Designing a nanobody against ribosomal protein bL21

How can antibody loops cover a surface where greasy side chains lie among charged and polar ones? That is the problem posed by this mostly beta-strand site on the bacterial large ribosomal subunit protein bL21. Burying hydrocarbon is generally favorable, but a polar group taken out of water needs a new partner.

Target sequence: MYAVLKTGGKQYKVAEGDVIQVEKVEGNVGDTVTLDQVLLVGADEDIQVGSPLVSGSAVTAEIVEQFKDKKILVFKKRRRKNYRRKNGHRQMVTRLKITGISK

Starting nanobody (VHH): EVQLVESGGGLVQPGGSLRLSCAASGRFSSDHIMAWYRQAPGKGRELVAGIIIFGIPLYADSVKGRFTISRDNAKNTLYLQMNSLRPEDTAVYYCAAGSEDIVLGEVYTDSGYDYWGQGTLVTVSS

The predicted pose of the binder on its target:
Amino acid sequence: MYAVLKTGGKQYKVAEGDVIQVEKVEGNVGDTVTLDQVLLVGADEDIQVGSPLVSGSAVTAEIVEQFKDKKILVFKKRRRKNYRRKNGHRQMVTRLKITGISK
Amino acid sequence: EVQLVESGGGLVQPGGSLRLSCAASGRFSSDHIMAWYRQAPGKGRELVAGIIIFGIPLYADSVKGRFTISRDNAKNTLYLQMNSLRPEDTAVYYCAAGSEDIVLGEVYTDSGYDYWGQGTLVTVSS
Repeated sequence: MYAVLKTGGKQYKVAEGDVIQVEKVEGNVGDTVTLDQVLLVGADEDIQVGSPLVSGSAVTAEIVEQFKDKKILVFKKRRRKNYRRKNGHRQMVTRLKITGISK
Repeated sequence: EVQLVESGGGLVQPGGSLRLSCAASGRFSSDHIMAWYRQAPGKGRELVAGIIIFGIPLYADSVKGRFTISRDNAKNTLYLQMNSLRPEDTAVYYCAAGSEDIVLGEVYTDSGYDYWGQGTLVTVSS
């Protein structure tokens, strides 16, 4: 069984036990969160597509990490005089472990 | 901008097989959803099969087990393998594409697709 969910403006295909990284979701590590923007639920032959959401469906997940994603803007593989290194833009991200999919 | 060109239509006897191709050109990527629609004379256009986000295939009930949709992203080509054809499969078959930002429920209506091909005729007759 899998679901397609939407969070943070992006879509994810998930199954129980999957680990995904999403745009920040409020909560502490160890908290259970519910992702209710479920667009599709599928089991092999049986696919339920939402209009726009699959009614009564939810995905449960555990927060396993809260962190800033590191982006490094690399101006060289070569050294340069007076070259200054700058870090890229860091994004707030949440790592989630999918614990269940309900229909 | 995306252009779609269908090919592979023709006349076939009942029980026969055809493979339709839809070549996509322009700014096309695996992020587009794609589908085959068909329209029989005097009838509305109906979904036959689609490939939506994450490569998930969808089929109309009338074609499940007989038709197979597939997509070759390297060639930007959508295929429809049609087996065990019946006279009621006679129609003009259209390739359609839409962006991944489509609400998935619109996959079943032709309003969810931004780009359409010109169609290829499939006739299933003795």

Structures and outcomes here are computed rather than measured, with every effect resting on how a structure prediction model scores the interface. Residues are numbered sequentially along each chain, not by an antibody scheme.

At the start, the binder touches the target through CDR2 (I53, F54, I56 and L58) and CDR3 (V103, L104, G105 and Y108). Each variant is made from the incumbent, the best design so far, and compared with it.

1. Q: What does the swap F54I, in the binder's CDR2, do? A: The variant scores far below the incumbent and is dropped. F54 lies against target V4, Q11, Y12 and K13, whereas the isoleucine variant cannot be placed with confidence. A shorter, branched side chain probably cannot cover the stretch of strand surface that a flat ring spans.

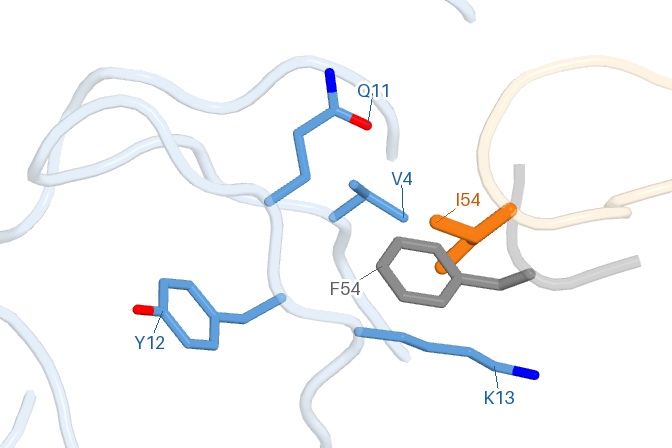
F54I with target V4, Q11, Y12 and K13; in the close-ups the old side chain is gray, the new one orange and target residues blue. The close-ups each come from a single predicted structure, whose polar contacts are dashed; the discussion ignores those that don't recur across predictions.

2. Q: How does L58Y, also in CDR2, fare? A: It scores below the incumbent, so leucine stays. L58 rests on target I47 and V49, an aliphatic patch well matched to its own chemistry. Tyrosine adds bulk and a hydroxyl, either of which might fit poorly there, but the variant's pose is too uncertain to show which.

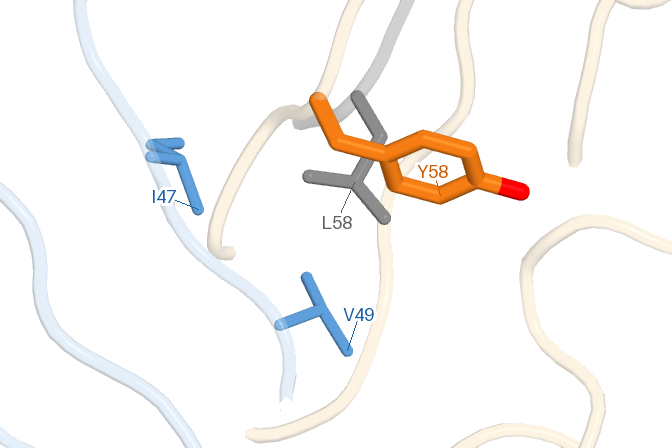
L58Y beside target I47 and V49.

3. Q: What follows from I53F in CDR2? A: A score below the incumbent's, and the swap is discarded. I53 sits against target Q11, while no reliable placement emerges with F53. Both side chains are hydrophobic, so the likely difficulty is size or shape, with a rigid ring fitting less well than compact isoleucine.

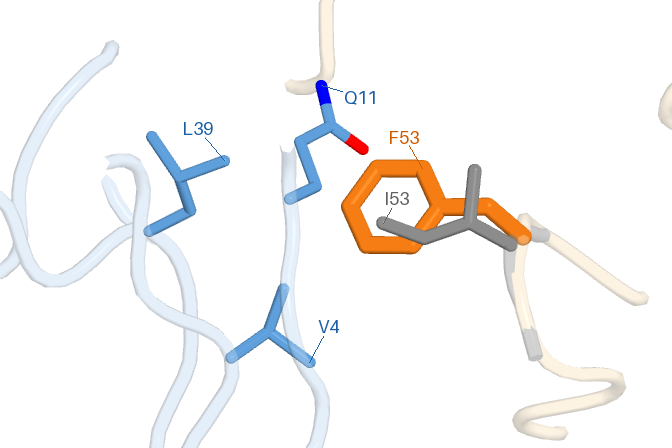
I53F with target V4, Q11 and L39.

4. Q: Where does F54Y in CDR2 land? A: Far below the incumbent, which keeps its phenylalanine. The fit of F54 against target V4, Q11, Y12 and K13 gives way to an uncertain pose, although only a hydroxyl has been added. Taken with F54I, this suggests that neither hydrophobicity nor a ring is enough by itself. The hydroxyl may lack room or a hydrogen-bonding partner.

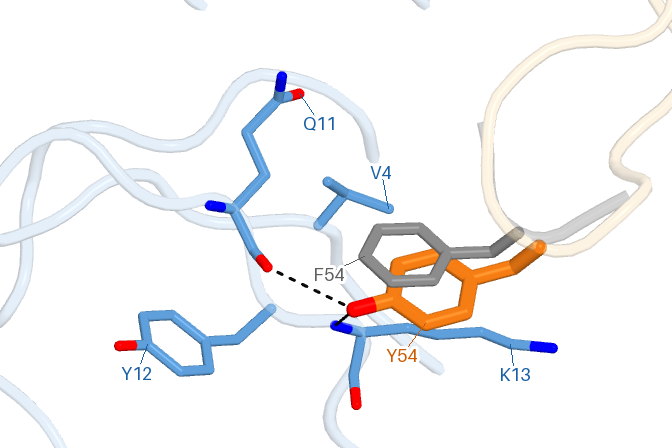
F54Y among target V4, Q11, Y12 and K13.

5. Q: What is the effect of L58E in CDR2? A: This variant scores far below the incumbent, still the starting design. Leucine covers target I47 and V49, and the glutamate variant has no dependable pose. A carboxylate in the same place would shed water without gaining a partner, which may be why it costs more than the largely nonpolar tyrosine.

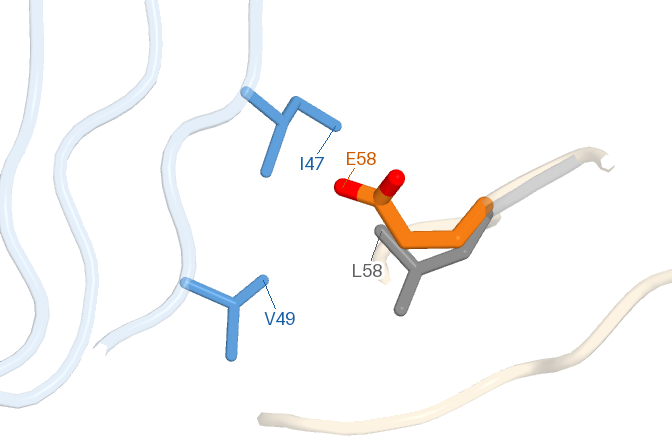
L58E, laid onto the earlier design's pose, with target I47 and V49.

6. Q: How does L104P, in CDR3, compare? A: It scores above the incumbent and takes its place. L104 touches target L39, while P104 reaches both L39 and L40, and the binder's neighboring V103 now also meets target L39. Proline offers a compact nonpolar ring and restricts the backbone, so it plausibly settles the loop against these leucines.

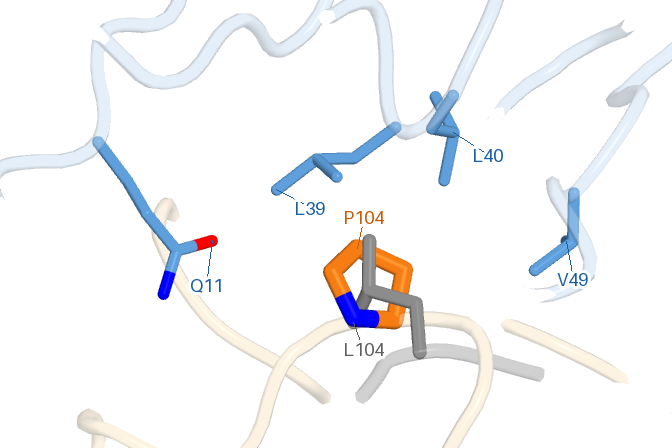
L104P with target Q11, L39, L40 and V49.

7. Q: What happens with V103E+G105S+G112A, all in CDR3? A: The combination scores above the incumbent, and all three swaps are carried forward. E103 keeps valine's contact with target L39 and adds a salt bridge to target K6. G105 by now only grazes target V49 and G50, whereas S105 leans on target P52. Position 112 has no lasting contact before or after. Glutamate seems well suited, offering methylene groups to the leucine and a charge to the lysine, but the gain cannot be assigned to any one swap.

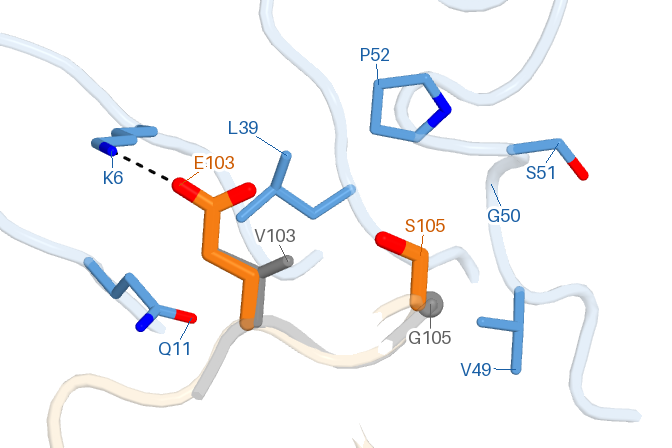
V103E+G105S with target residues including K6, L39, V49, G50 and P52.

8. Q: What comes of S105A in CDR3? A: The variant scores about level with the incumbent, and S105 is retained. Alanine rests against target P52 just as serine does. The hydroxyl therefore appears dispensable, as might be expected for a contact with the nonpolar ring of a proline.

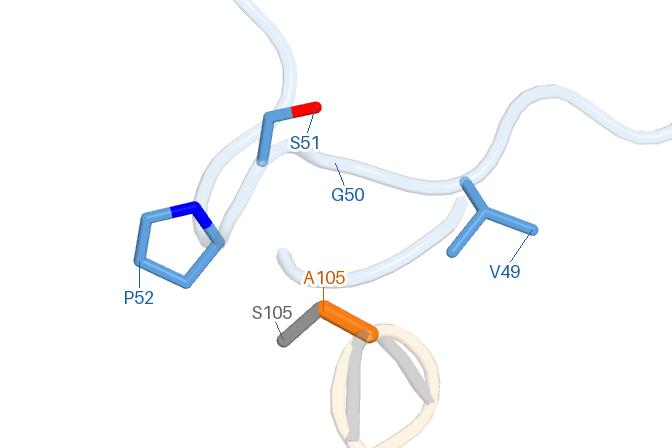
S105A beside target V49, G50, S51 and P52.

9. Q: How does Y113W in CDR3 turn out? A: Scoring above the incumbent, it becomes the design to beat. Neither tyrosine nor tryptophan keeps a steady hold on the target, so the contacts do not explain the result. The larger ring could influence how CDR3 sits on the rest of the nanobody, though that is conjecture.

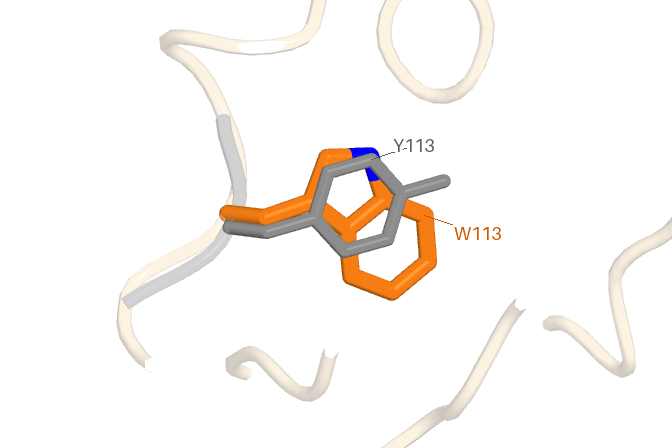
Y113W, with no target residue close enough to be drawn.

10. Q: What does E100H in CDR3 do? A: It leaves the score about the same, and E100 stays. Glutamate and histidine each merely brush target Q11. Trading a negative charge for a mostly neutral ring seems to matter little at this fringe of the interface.

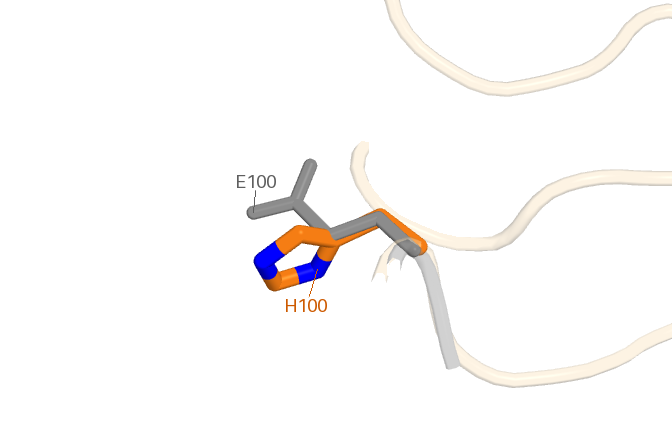
E100H, with no target residue within drawing range.

11. Q: Where does I53H+E103Y+P104I, spanning CDR2 and CDR3, land? A: It scores far below the incumbent, and none of the swaps is kept. H53 only skims target Q11, where isoleucine fits closely. Y103 hardly reaches target K6, giving up glutamate's salt bridge and its contact with target L39. I104 keeps proline's contacts with target L39 and L40 and adds V4, while a backbone hydrogen bond between binder D101 and target Q11 disappears. The added nonpolar contact apparently cannot offset the losses, though the blame cannot be divided among the swaps.

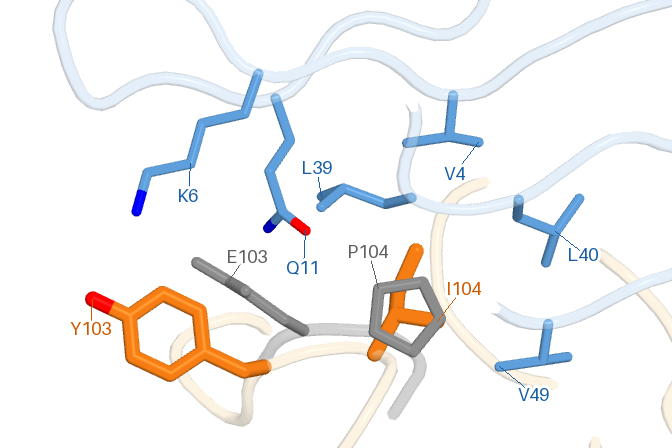
E103Y+P104I with target V4, K6, Q11, L39, L40 and V49.

12. Q: What is the effect of H32Y, in CDR1? A: The score is essentially unchanged, so the incumbent stands. Neither residue engages the target consistently. Tyrosine's larger ring presumably finds no target surface to cover from this position.

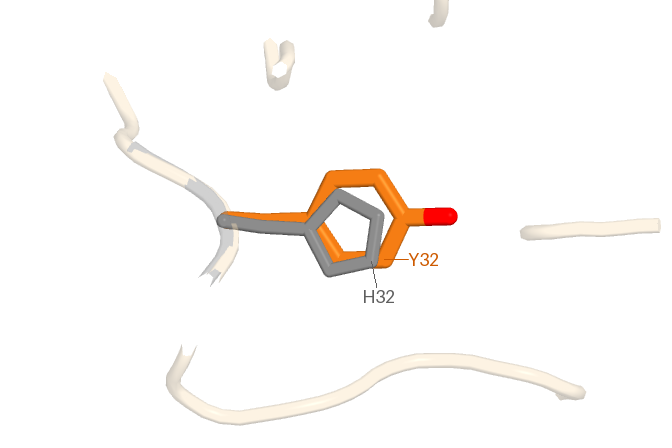
H32Y, with no target residue near enough to show.

13. Q: How does I56L+E103N+P104V, across CDR2 and CDR3, fare? A: Its score falls far below the incumbent's, and it is set aside. L56 lies against target Y2 and L40, as I56 does. N103 hydrogen-bonds to target K6 but lacks the salt bridge and the contact with target L39. V104 still covers target L39 and L40, and both it and binder I102 gain backbone hydrogen bonds to target Q11, while binder D101 loses its own. As in variant 11, E103 and P104 are removed together, which suggests that the charge pair, the proline's rigidity or both matter. A cost from I56L cannot be excluded.

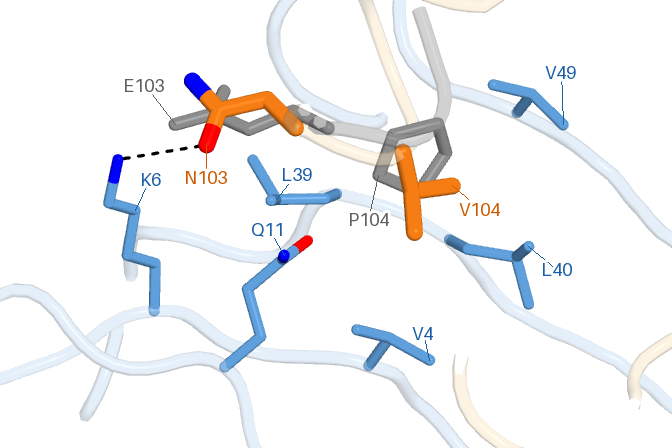
E103N+P104V with target V4, K6, Q11, L39, L40 and V49.

14. Q: What follows from H32D+S105A+D110E, in CDR1 and CDR3? A: It scores on a par with the incumbent and is not adopted. Positions 32 and 110 have no persistent target contact in either form, and A105 preserves serine's contact with target P52. This agrees with the earlier single swaps at 32 and 105.

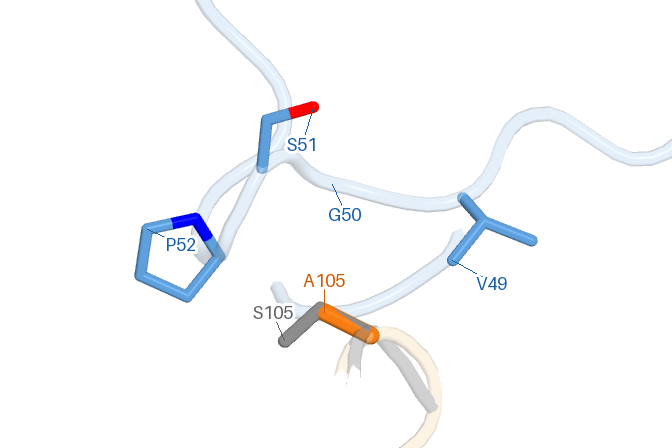
The S105A swap with target V49, G50, S51 and P52.

15. Q: What happens with I102Y in CDR3? A: The variant scores below the incumbent, so I102 remains. Isoleucine makes only glancing contact with target Q11, whereas Y102 forms a backbone hydrogen bond to it. These contacts do not account for the decline, and they show that an extra hydrogen bond in a model need not mean a better design.

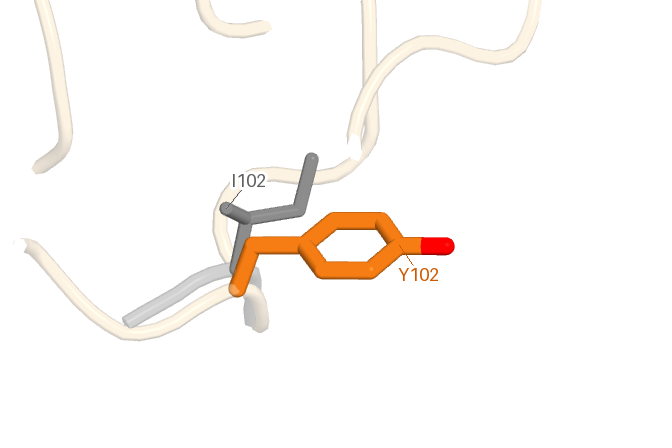
I102Y, with no target residue close enough to appear.

16. Q: How does E100D in CDR3 compare? A: It scores roughly even with the incumbent, which is kept. E100 scarcely meets target Q11, while D100 makes a backbone hydrogen bond with it. The shorter side chain carries the same charge, and the new bond brings no clear benefit. Together with E100H, this points to a tolerant position.

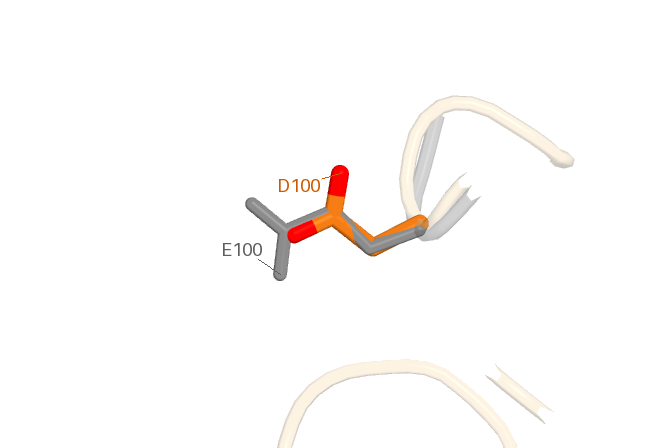
E100D, with no target residue near enough to be drawn.

17. Q: What comes of S105G+E106A+T109N, all in CDR3? A: The variant scores about the same as the incumbent and does not replace it. G105 gives up serine's contact with target P52 and only grazes target V49 and G50. Positions 106 and 109 have no stable target contact before or after. Unless the other swaps compensate, the P52 contact contributes little, which makes G105S a less likely source of the gain in variant 7.

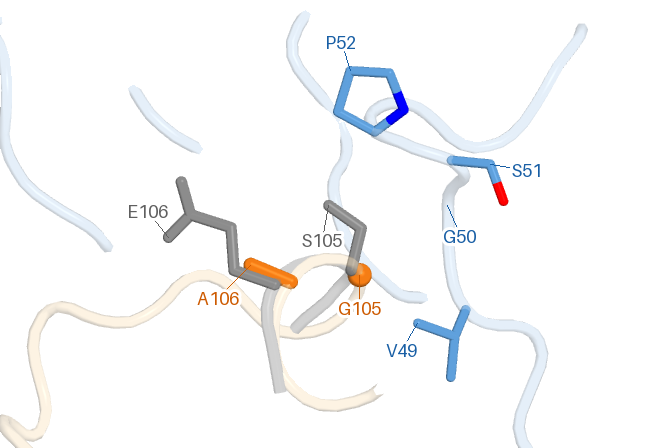
S105G+E106A with target V49, G50, S51 and P52.

The best design overall is variant 9, which carries V103E+L104P+G105S+G112A+Y113W. It scores far above the starting nanobody, and its interface is predicted with confidence.

Final sequence: EVQLVESGGGLVQPGGSLRLSCAASGRFSSDHIMAWYRQAPGKGRELVAGIIIFGIPLYADSVKGRFTISRDNAKNTLYLQMNSLRPEDTAVYYCAAGSEDIEPSEVYTDSAWDYWGQGTLVTVSS

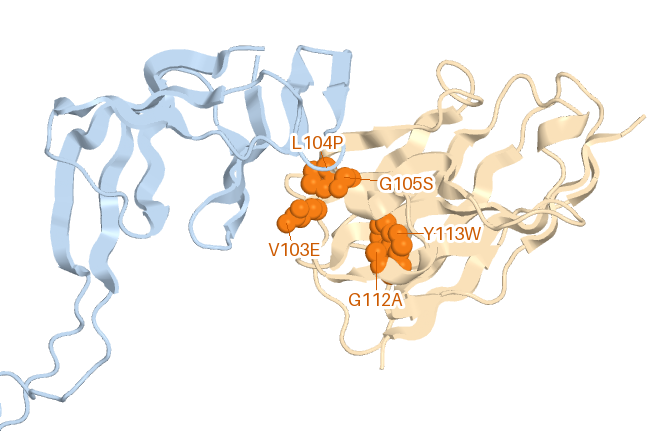
The whole final complex, with the target pale blue, the binder pale orange and side chains that differ from the start as orange spheres.

What does this target want from a binder? In CDR2, the predictions favor nonpolar side chains of particular shapes: isoleucine at 53 against target Q11, phenylalanine at 54 across target V4, Q11, Y12 and K13, and leucine at 58 on target I47 and V49. Binder I56 covers target Y2 and L40, though it is never changed alone.

In CDR3, they favor proline at 104 over target L39 and L40. They also appear to favor glutamate at 103, paired with target K6, and a loop shape that keeps the backbone hydrogen bond between binder D101 and target Q11, although that evidence comes from combined swaps. Tryptophan is preferred to tyrosine at 113 despite having no steady target contact. Small residues serve at 105, and positions 32, 100, 106, 109 and 110 tolerate the swaps tried.

The predictions argue against isoleucine or tyrosine at 54, phenylalanine at 53, tyrosine and especially glutamate at 58, and tyrosine at 102. They also disfavor both combinations that replace E103 and P104 together, even though new contacts appear in each.